The starting design is a 90-residue minibinder that lays two helices against a YhcN/YlaJ family sporulation lipoprotein from Bacillaceae.

Target: MSTRQCQNNNVDNNNQTRLEVADKVADRIAELNEVDTANVIVTNRNAYVAVVLKNEANGEVTDRLKKKISDQVKATDKDIRNVHVSSDPDFVNRMEGYGNRINEGSTRNGLFEDFTETVKRVFPNNR

Starting design: MSEEEIEELEEELRELMRMLRQLDEAFEEMEENFERQMKKIKGNPKRRKRVVKMYNSFTEMFRMFRSDILEEIREVEERLERARKELESS

This is the structural model for those sequences.
Amino acid sequence: MSTRQCQNNNVDNNNQTRLEVADKVADRIAELNEVDTANVIVTNRNAYVAVVLKNEANGEVTDRLKKKISDQVKATDKDIRNVHVSSDPDFVNRMEGYGNRINEGSTRNGLFEDFTETVKRVFPNNR
Amino acid sequence: MSEEEIEELEEELRELMRMLRQLDEAFEEMEENFERQMKKIKGNPKRRKRVVKMYNSFTEMFRMFRSDILEEIREVEERLERARKELESS
């Protein structure tokens, strides 16, 4: 169901446009001076952006860079309300496996499952 | 055909509701584990700062996943309502 972005008769055009938007946004983000590579997954209202930073500062994305990325995403796709930006290695690795070409419910579900596995590794239950 | 669509939508709705419960449970577990971990690293300010940042980032992702699931639930419910009305009309 998540592959159906709109109930009105624009579904096929919207899906193609959203896939093109994700690729276009990823390319633009990768052009930023601070960014080596980027992977983007877009849902109905959210974008999940993984970035690899050039300087190997093991960096956290600065608030300024997050804002710049978020603004570019929202300028490209006005339906996006929330943008998550992270350079965390586990997140980056998972997003690279999915690539930019996926905007489907199965991809969201897979990302959710991989995300919860990552969370359990970072915050383990040591009872 | 309309009855088959209703059954498919109902199954999809149940799956989405299960995912929502799993997400909420995972978030609650993360919160508990985060508090436990913060107690263990009380004397290490650098590590505490990194753990808080990861926790905030994961919290943001939980909220975004939740909003995605809720939006899909709303869409399925609207389609289900329409399908049920069409069946009543026949």

The binder's second helix supplies most of the interface, with the first helping to cover the target's hydrophobic Phe112, Phe115, Val119 and Phe123. Farther along the second helix, acidic side chains meet the target's Thr43, Asn44, Asn46 and Arg108. All structures and binding changes here are computed predictions, not observations. Each candidate is made from, and compared with, the best so far, called the working design.

## Candidate 1

Problem: Binder Asp68, on the second helix, hydrogen-bonds to target Thr43, Asn46 and Tyr48. Predict the effect of D68N on complex formation.

Solution: Complex formation is predicted to be strongly disfavoured. No reliable pose emerges. Asparagine is similar in size, so the loss may reflect the missing charge or altered hydrogen bonding.

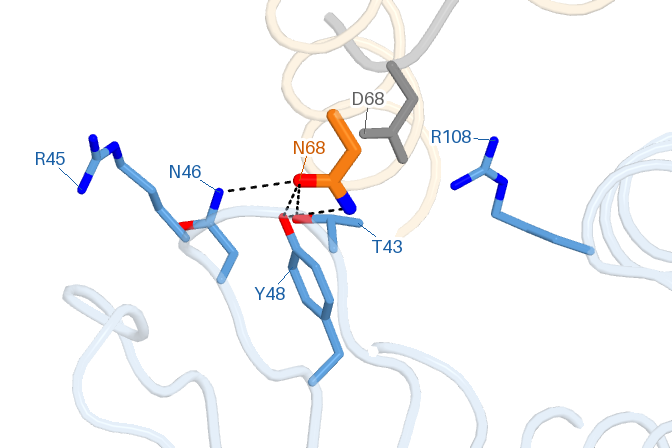
D68N near target Thr43, Asn46 and Tyr48, with the old side chain gray, the new orange and target residues blue. Here and below, any dashes link polar atoms that lie close in one sampled model; the text goes by what most predictions agree on, which may be fewer bonds.

## Candidate 2

Problem: D68L puts a hydrophobic side chain among the same polar partners. Tag it better, worse or tie.

Solution: Far worse, by prediction. Leucine touches target Thr43, but the hydrogen bonds vanish and the binder shifts. In this setting, apparently nothing makes up for them.

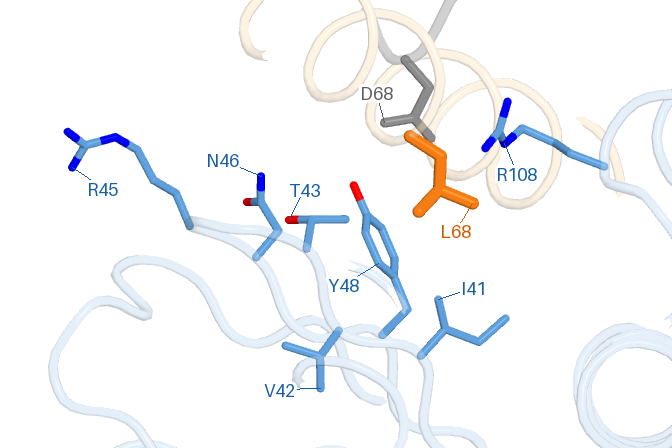
D68L beside target Thr43, Asn46 and Tyr48.

## Candidate 3

Problem: On the second helix, Val51 touches target Phe123; Phe65 meets target Tyr48, Leu111, Phe112 and Phe115; Glu72 pairs with target Arg108; and Glu75 hydrogen-bonds to target Asn44. Is V51L/F65Y/E72K/E75A worth keeping?

Solution: No, predicted binding falls sharply, and the binder's placement becomes uncertain. Lysine may repel Arg108, but no single mutation can be blamed.

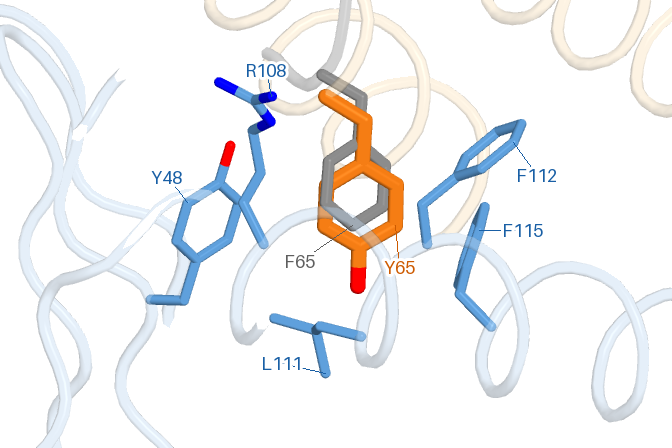
F65Y overlaid on the earlier pose, near target Tyr48, Leu111, Phe112 and Phe115.

## Candidate 4

Problem: Binder Glu72 forms a salt bridge with target Arg108. How does E72H affect complex formation?

Solution: The model strongly disfavours it and finds no convincing pose. Mostly neutral histidine probably cannot replace an acid opposite arginine.

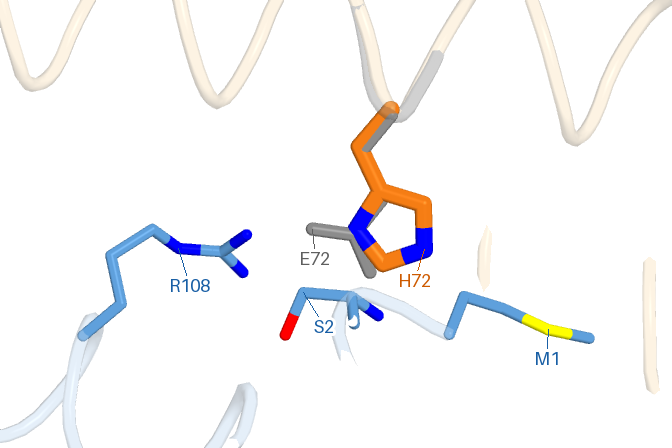
E72H overlaid on the earlier pose, near target Arg108.

## Candidate 5

Problem: Phe62, midway along the binder's second helix, rests on target Phe115 and Val119. Is F62Y better, worse or a tie?

Solution: Much worse in the model. Tyrosine keeps Phe115 but loses Val119 as the binder moves. Its hydroxyl likely suits this nonpolar patch poorly.

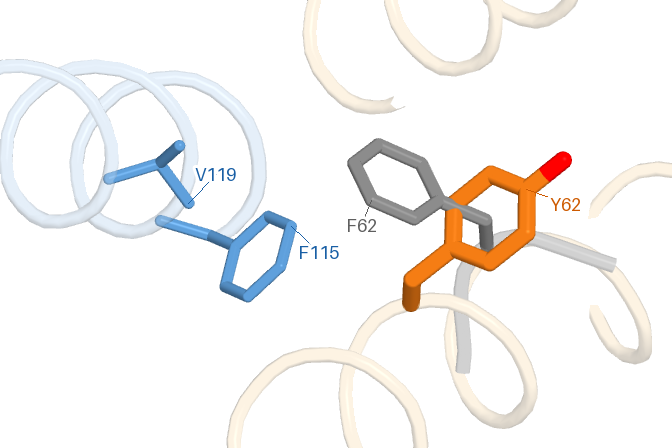
F62Y against target Phe115 and Val119.

## Candidate 6

Problem: Lys53, on the second helix, forms a salt bridge with target Glu60. Is K53R worth adopting?

Solution: Not especially; predicted binding barely changes, and lysine stays. Arginine only grazes target Asp88, suggesting the original bridge contributes little.

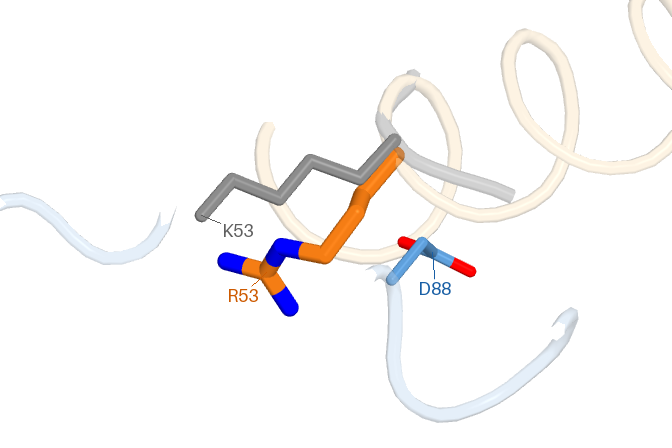
K53R near target Asp88.

## Candidate 7

Problem: F62W enlarges the binder ring lying on target Phe115 and Val119. Predict the effect on complex formation.

Solution: It is predicted to be heavily disfavoured. Like tyrosine, tryptophan retains Phe115 and loses Val119, although contacts appear elsewhere. The site seems to have little room beyond phenylalanine.

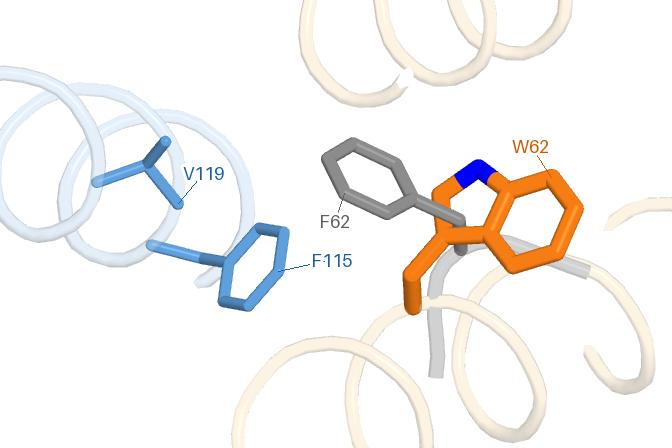
F62W against target Phe115 and Val119.

## Candidate 8

Problem: Met30, on the first helix, lies against target Val119 and Phe123. Tag M30L better, worse or tie.

Solution: Far worse, as computed. Leucine keeps both partners, but binder Tyr55 loses Phe123 and binder Phe62 loses Val119. A branched side chain may disturb packing that flexible methionine accommodates.

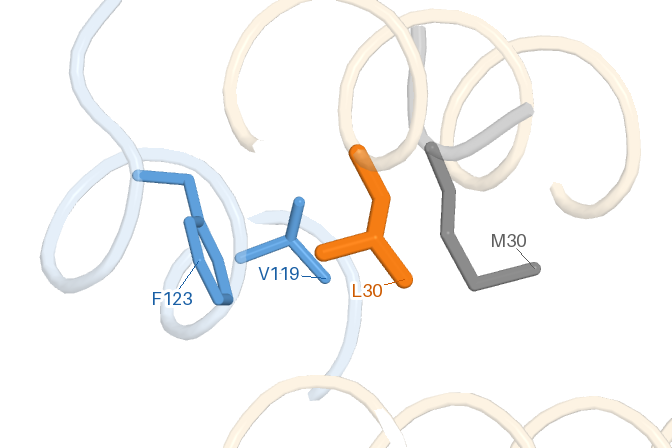
M30L beside target Val119 and Phe123.

## Candidate 9

Problem: Glu75, late in the second helix, hydrogen-bonds to target Asn44. Is E75L worth keeping?

Solution: Yes, predicted binding improves, and E75L enters the working design. Leucine rests against Asn44, perhaps covering it without the cost of stripping water from a charge.

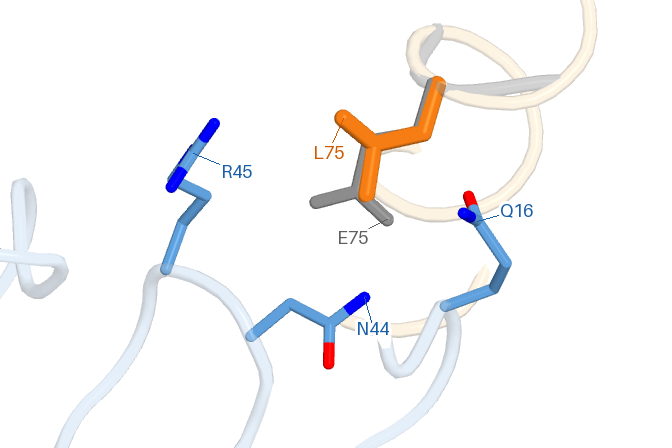
E75L near target Gln16, Asn44 and Arg45.

## Candidate 10

Problem: Met64, on the second helix, now touches target Tyr48 and Phe91, with a backbone hydrogen bond to Tyr48. What does M64F do to complex formation?

Solution: Formation is predicted to be disfavoured. The ring still meets Tyr48 but loses Phe91 and the hydrogen bond, possibly because it is too rigid to fit as methionine does.

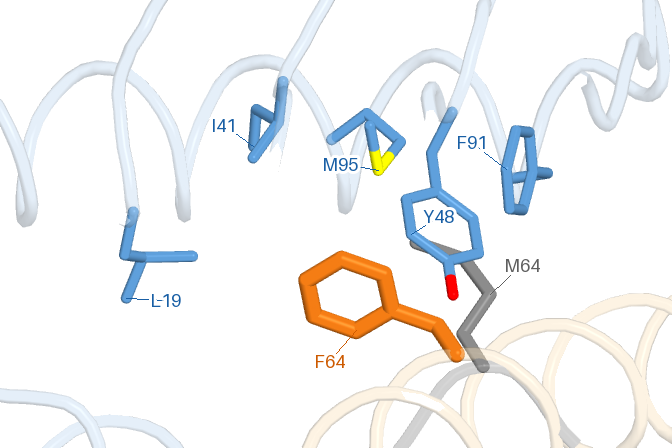
M64F among target Tyr48, Phe91 and Met95.

## Candidate 11

Problem: Leu23, on the first helix, leans on target Phe112. Is L23K better, worse or a tie?

Solution: Worse, by prediction. Lysine still reaches Phe112, but the binder repositions. A charge is probably unwelcome on this hydrophobic surface.

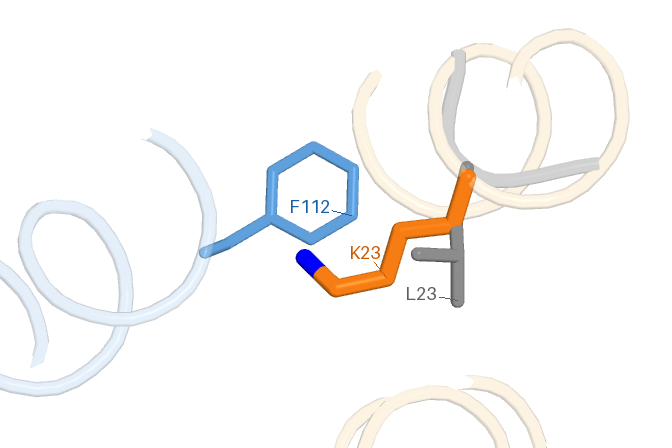
L23K beside target Phe112.

## Candidate 12

Problem: Binder Met30 touches target Val119 and Phe123; Lys53 grazes target Asp88 and Asp90; Ser57 meets target Asp90 and Phe91; and Met61 sits among target Phe91, Arg94, Tyr98 and Phe115. Is M30F/K53R/S57K/M61E worth adopting?

Solution: No, predicted binding drops steeply, leaving no dependable pose. Burying glutamate among aromatic rings is a plausible cause, though M30F and S57K could also contribute.

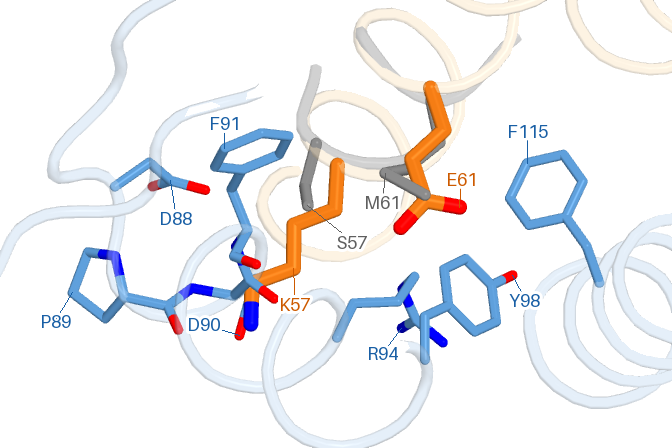
S57K/M61E overlaid on the earlier pose, near target Asp90, Phe91, Arg94 and Tyr98.

## Candidate 13

Problem: E72D shortens the binder acid paired with target Arg108. Predict the effect on complex formation.

Solution: Formation is predicted to be favoured, so E72D joins the working design. Aspartate keeps the salt bridge and adds a hydrogen bond to target Asn44. Unlike histidine, it preserves the charge, and it may position that charge better than glutamate.

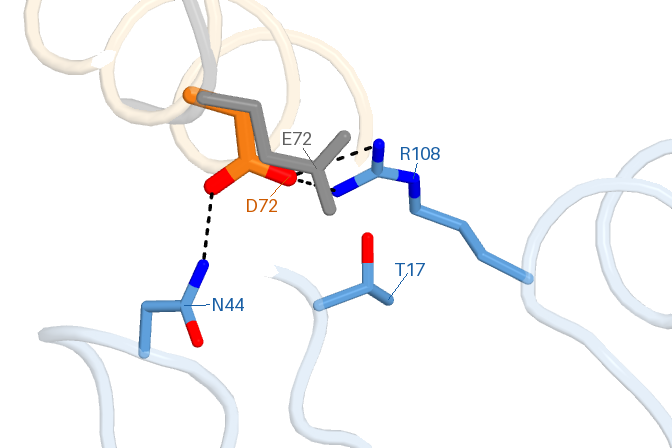
E72D near target Thr17, Asn44 and Arg108.

## Candidate 14

Problem: Phe58, on the second helix, nestles among target Phe115, Val119, Val122 and Phe123. Tag F58L better, worse or tie.

Solution: Far worse in the model. Leucine loses Phe115, and binder Met61 and Phe62 also shed contacts. It is probably too small to span this patch.

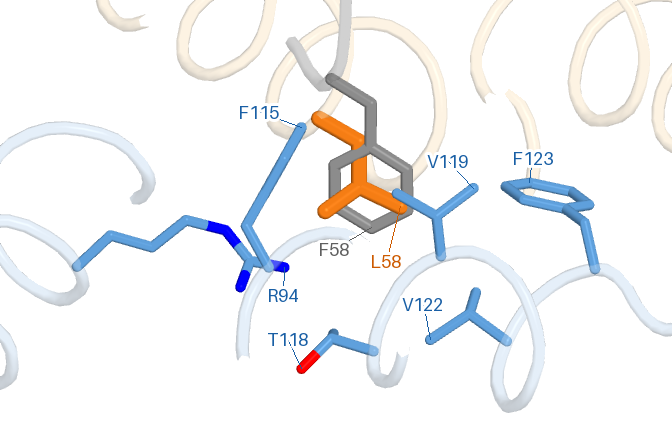
F58L among target Phe115, Val119, Val122 and Phe123.

## Candidate 15

Problem: On the second helix, Glu60 has no stable partner; Met61 meets target Phe91, Arg94, Met95, Tyr98 and Phe115; Asp68 makes polar contacts with target Thr43 and Arg108; and Glu71 touches target Arg45. Is E60F/M61I/D68L/E71D worth keeping?

Solution: Yes, predicted binding improves, and all four mutations carry forward. In a shifted pose, Phe60 covers target Tyr48, His84, Val85, Ser86 and Phe91, while Ile61 keeps methionine's partners except Met95. Leu68 meets target Leu19, Thr43 and Arg108, and Asp71 hydrogen-bonds to target Asn44. The new aromatic packing may help, but no mutation's share is isolated. D68L, very costly alone in the starting design, appears tolerable in these new surroundings.

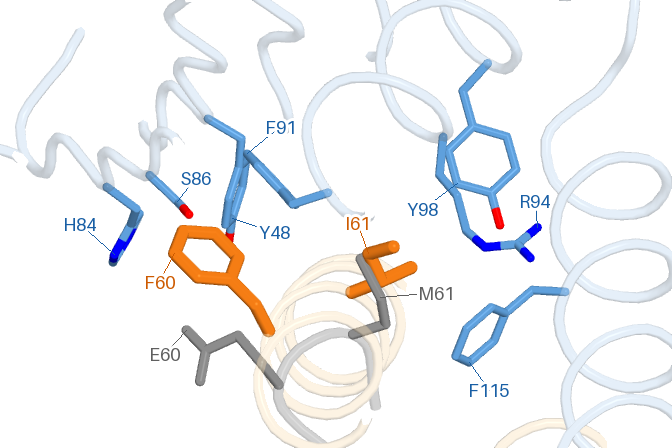
E60F/M61I near target Tyr48, His84, Phe91 and Tyr98.

## Candidate 16

Problem: On the first helix, Glu7 has no lasting contact and Glu12 pairs with target Arg108. Binder Phe60 covers the patch around target Tyr48 and His84, and binder Phe62 touches target Phe115. How does E7K/E12K/F60L/F62P affect complex formation?

Solution: It is predicted to be strongly disfavoured. Lys7 stays unengaged, Lys12 trades the salt bridge for a hydrogen bond to target Gln16, and Leu60 retains only target Phe91. Pro62 still touches Phe115 but may distort the helix. These effects cannot be separated.

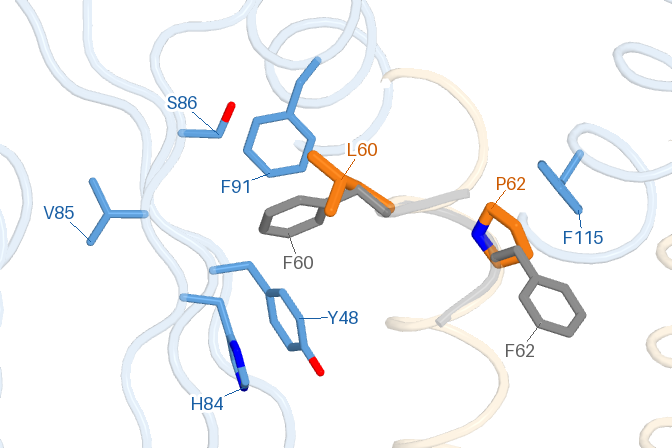
F60L/F62P near target Tyr48, His84, Phe91 and Phe115.

## Candidate 17

Problem: Met19, on the first helix, contacts target Asn109 and Phe112. Is M19A better, worse or a tie?

Solution: A predicted tie, so methionine stays. Alanine hardly reaches either partner. New contacts, such as binder Ala26 with target Thr116, may compensate.

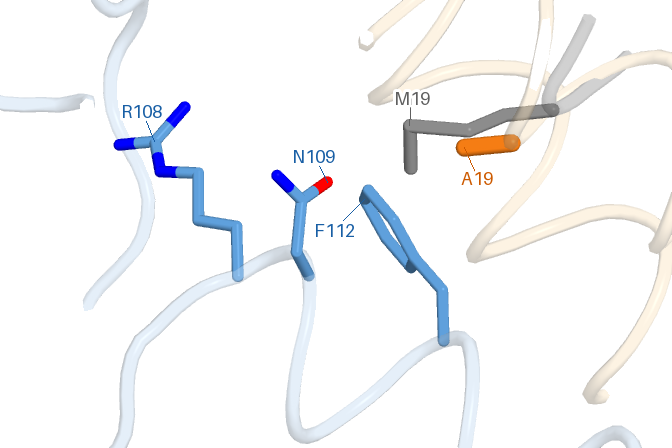
M19A beside target Asn109 and Phe112.

## Candidate 18

Problem: Glu8, early in the first helix, hydrogen-bonds to the backbone of target Asn9. Is E8L worth adopting?

Solution: Not especially; modelled binding is about the same, and glutamate remains. Leucine finds no regular partner, so this peripheral bond to a loop probably matters little.

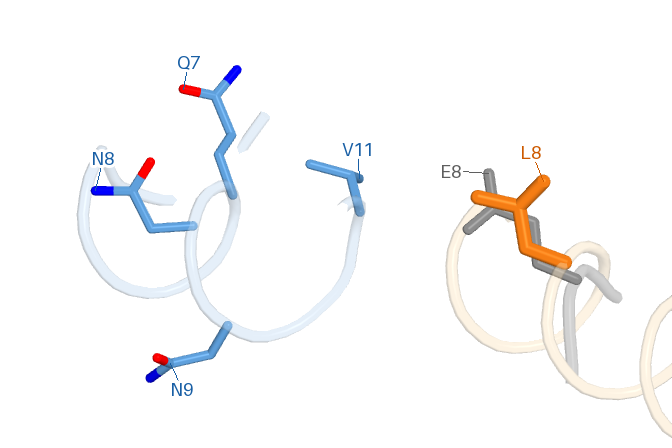
E8L near target Gln7, Asn8 and Asn9.

## Candidate 19

Problem: Binder Asp71 touches and hydrogen-bonds to target Asn44. Predict the effect of D71E on complex formation.

Solution: Formation is predicted to be strongly disfavoured. Glutamate keeps the hydrogen bond and also touches target Thr17, while binder Glu12 loses its bridge to target Arg108. Side-chain length seems important, but the contacts do not explain so large a drop.

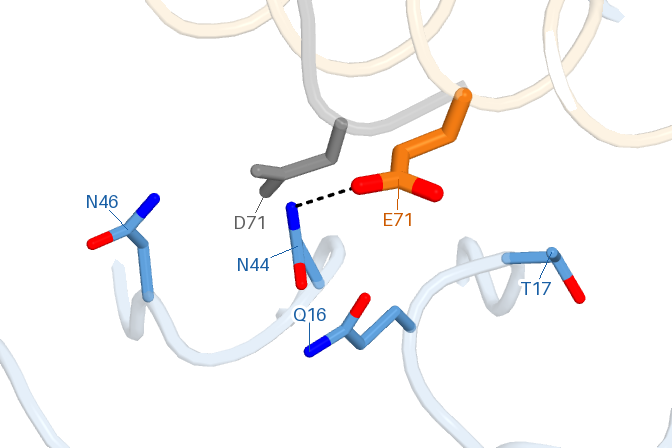
D71E beside target Thr17 and Asn44.

## What the target wants

The best design is candidate 15, carrying E60F/M61I/D68L/E71D/E72D/E75L. It is predicted to bind far better than the start, with a confidently modelled interface.

Final design: MSEEEIEELEEELRELMRMLRQLDEAFEEMEENFERQMKKIKGNPKRRKRVVKMYNSFTFIFRMFRSLILDDIRLVEERLERARKELESS

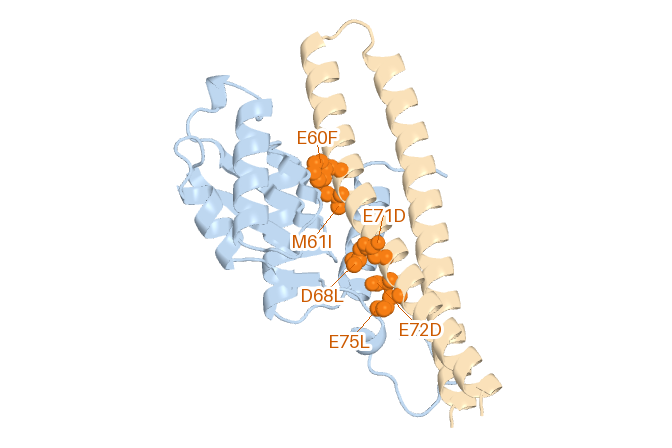
The final complex, with the target pale blue, the binder pale orange and side chains that differ from the start as orange spheres.

The predictions favour a closely fitted hydrophobic core. Binder Phe58, Phe62 and flexible Met30 cover the target surface from Phe115 to Phe123, with binder Leu23 on target Phe112 and binder Met64 on target Tyr48. Binder Phe60, Ile61 and Leu68 extend this packing, though their benefit is seen only together with Asp71.

At the polar end, the model prefers short acids, Asp71 facing target Asn44 and Asp72 facing target Arg108, followed by nonpolar Leu75. Binder positions 8, 19 and 53 tolerate the substitutions tried.

The predictions argue against shrinking binder Phe58, enlarging Phe62, branching at position 30, placing a ring at 64, putting a charge at 23, lengthening Asp71 or removing the acid at 72.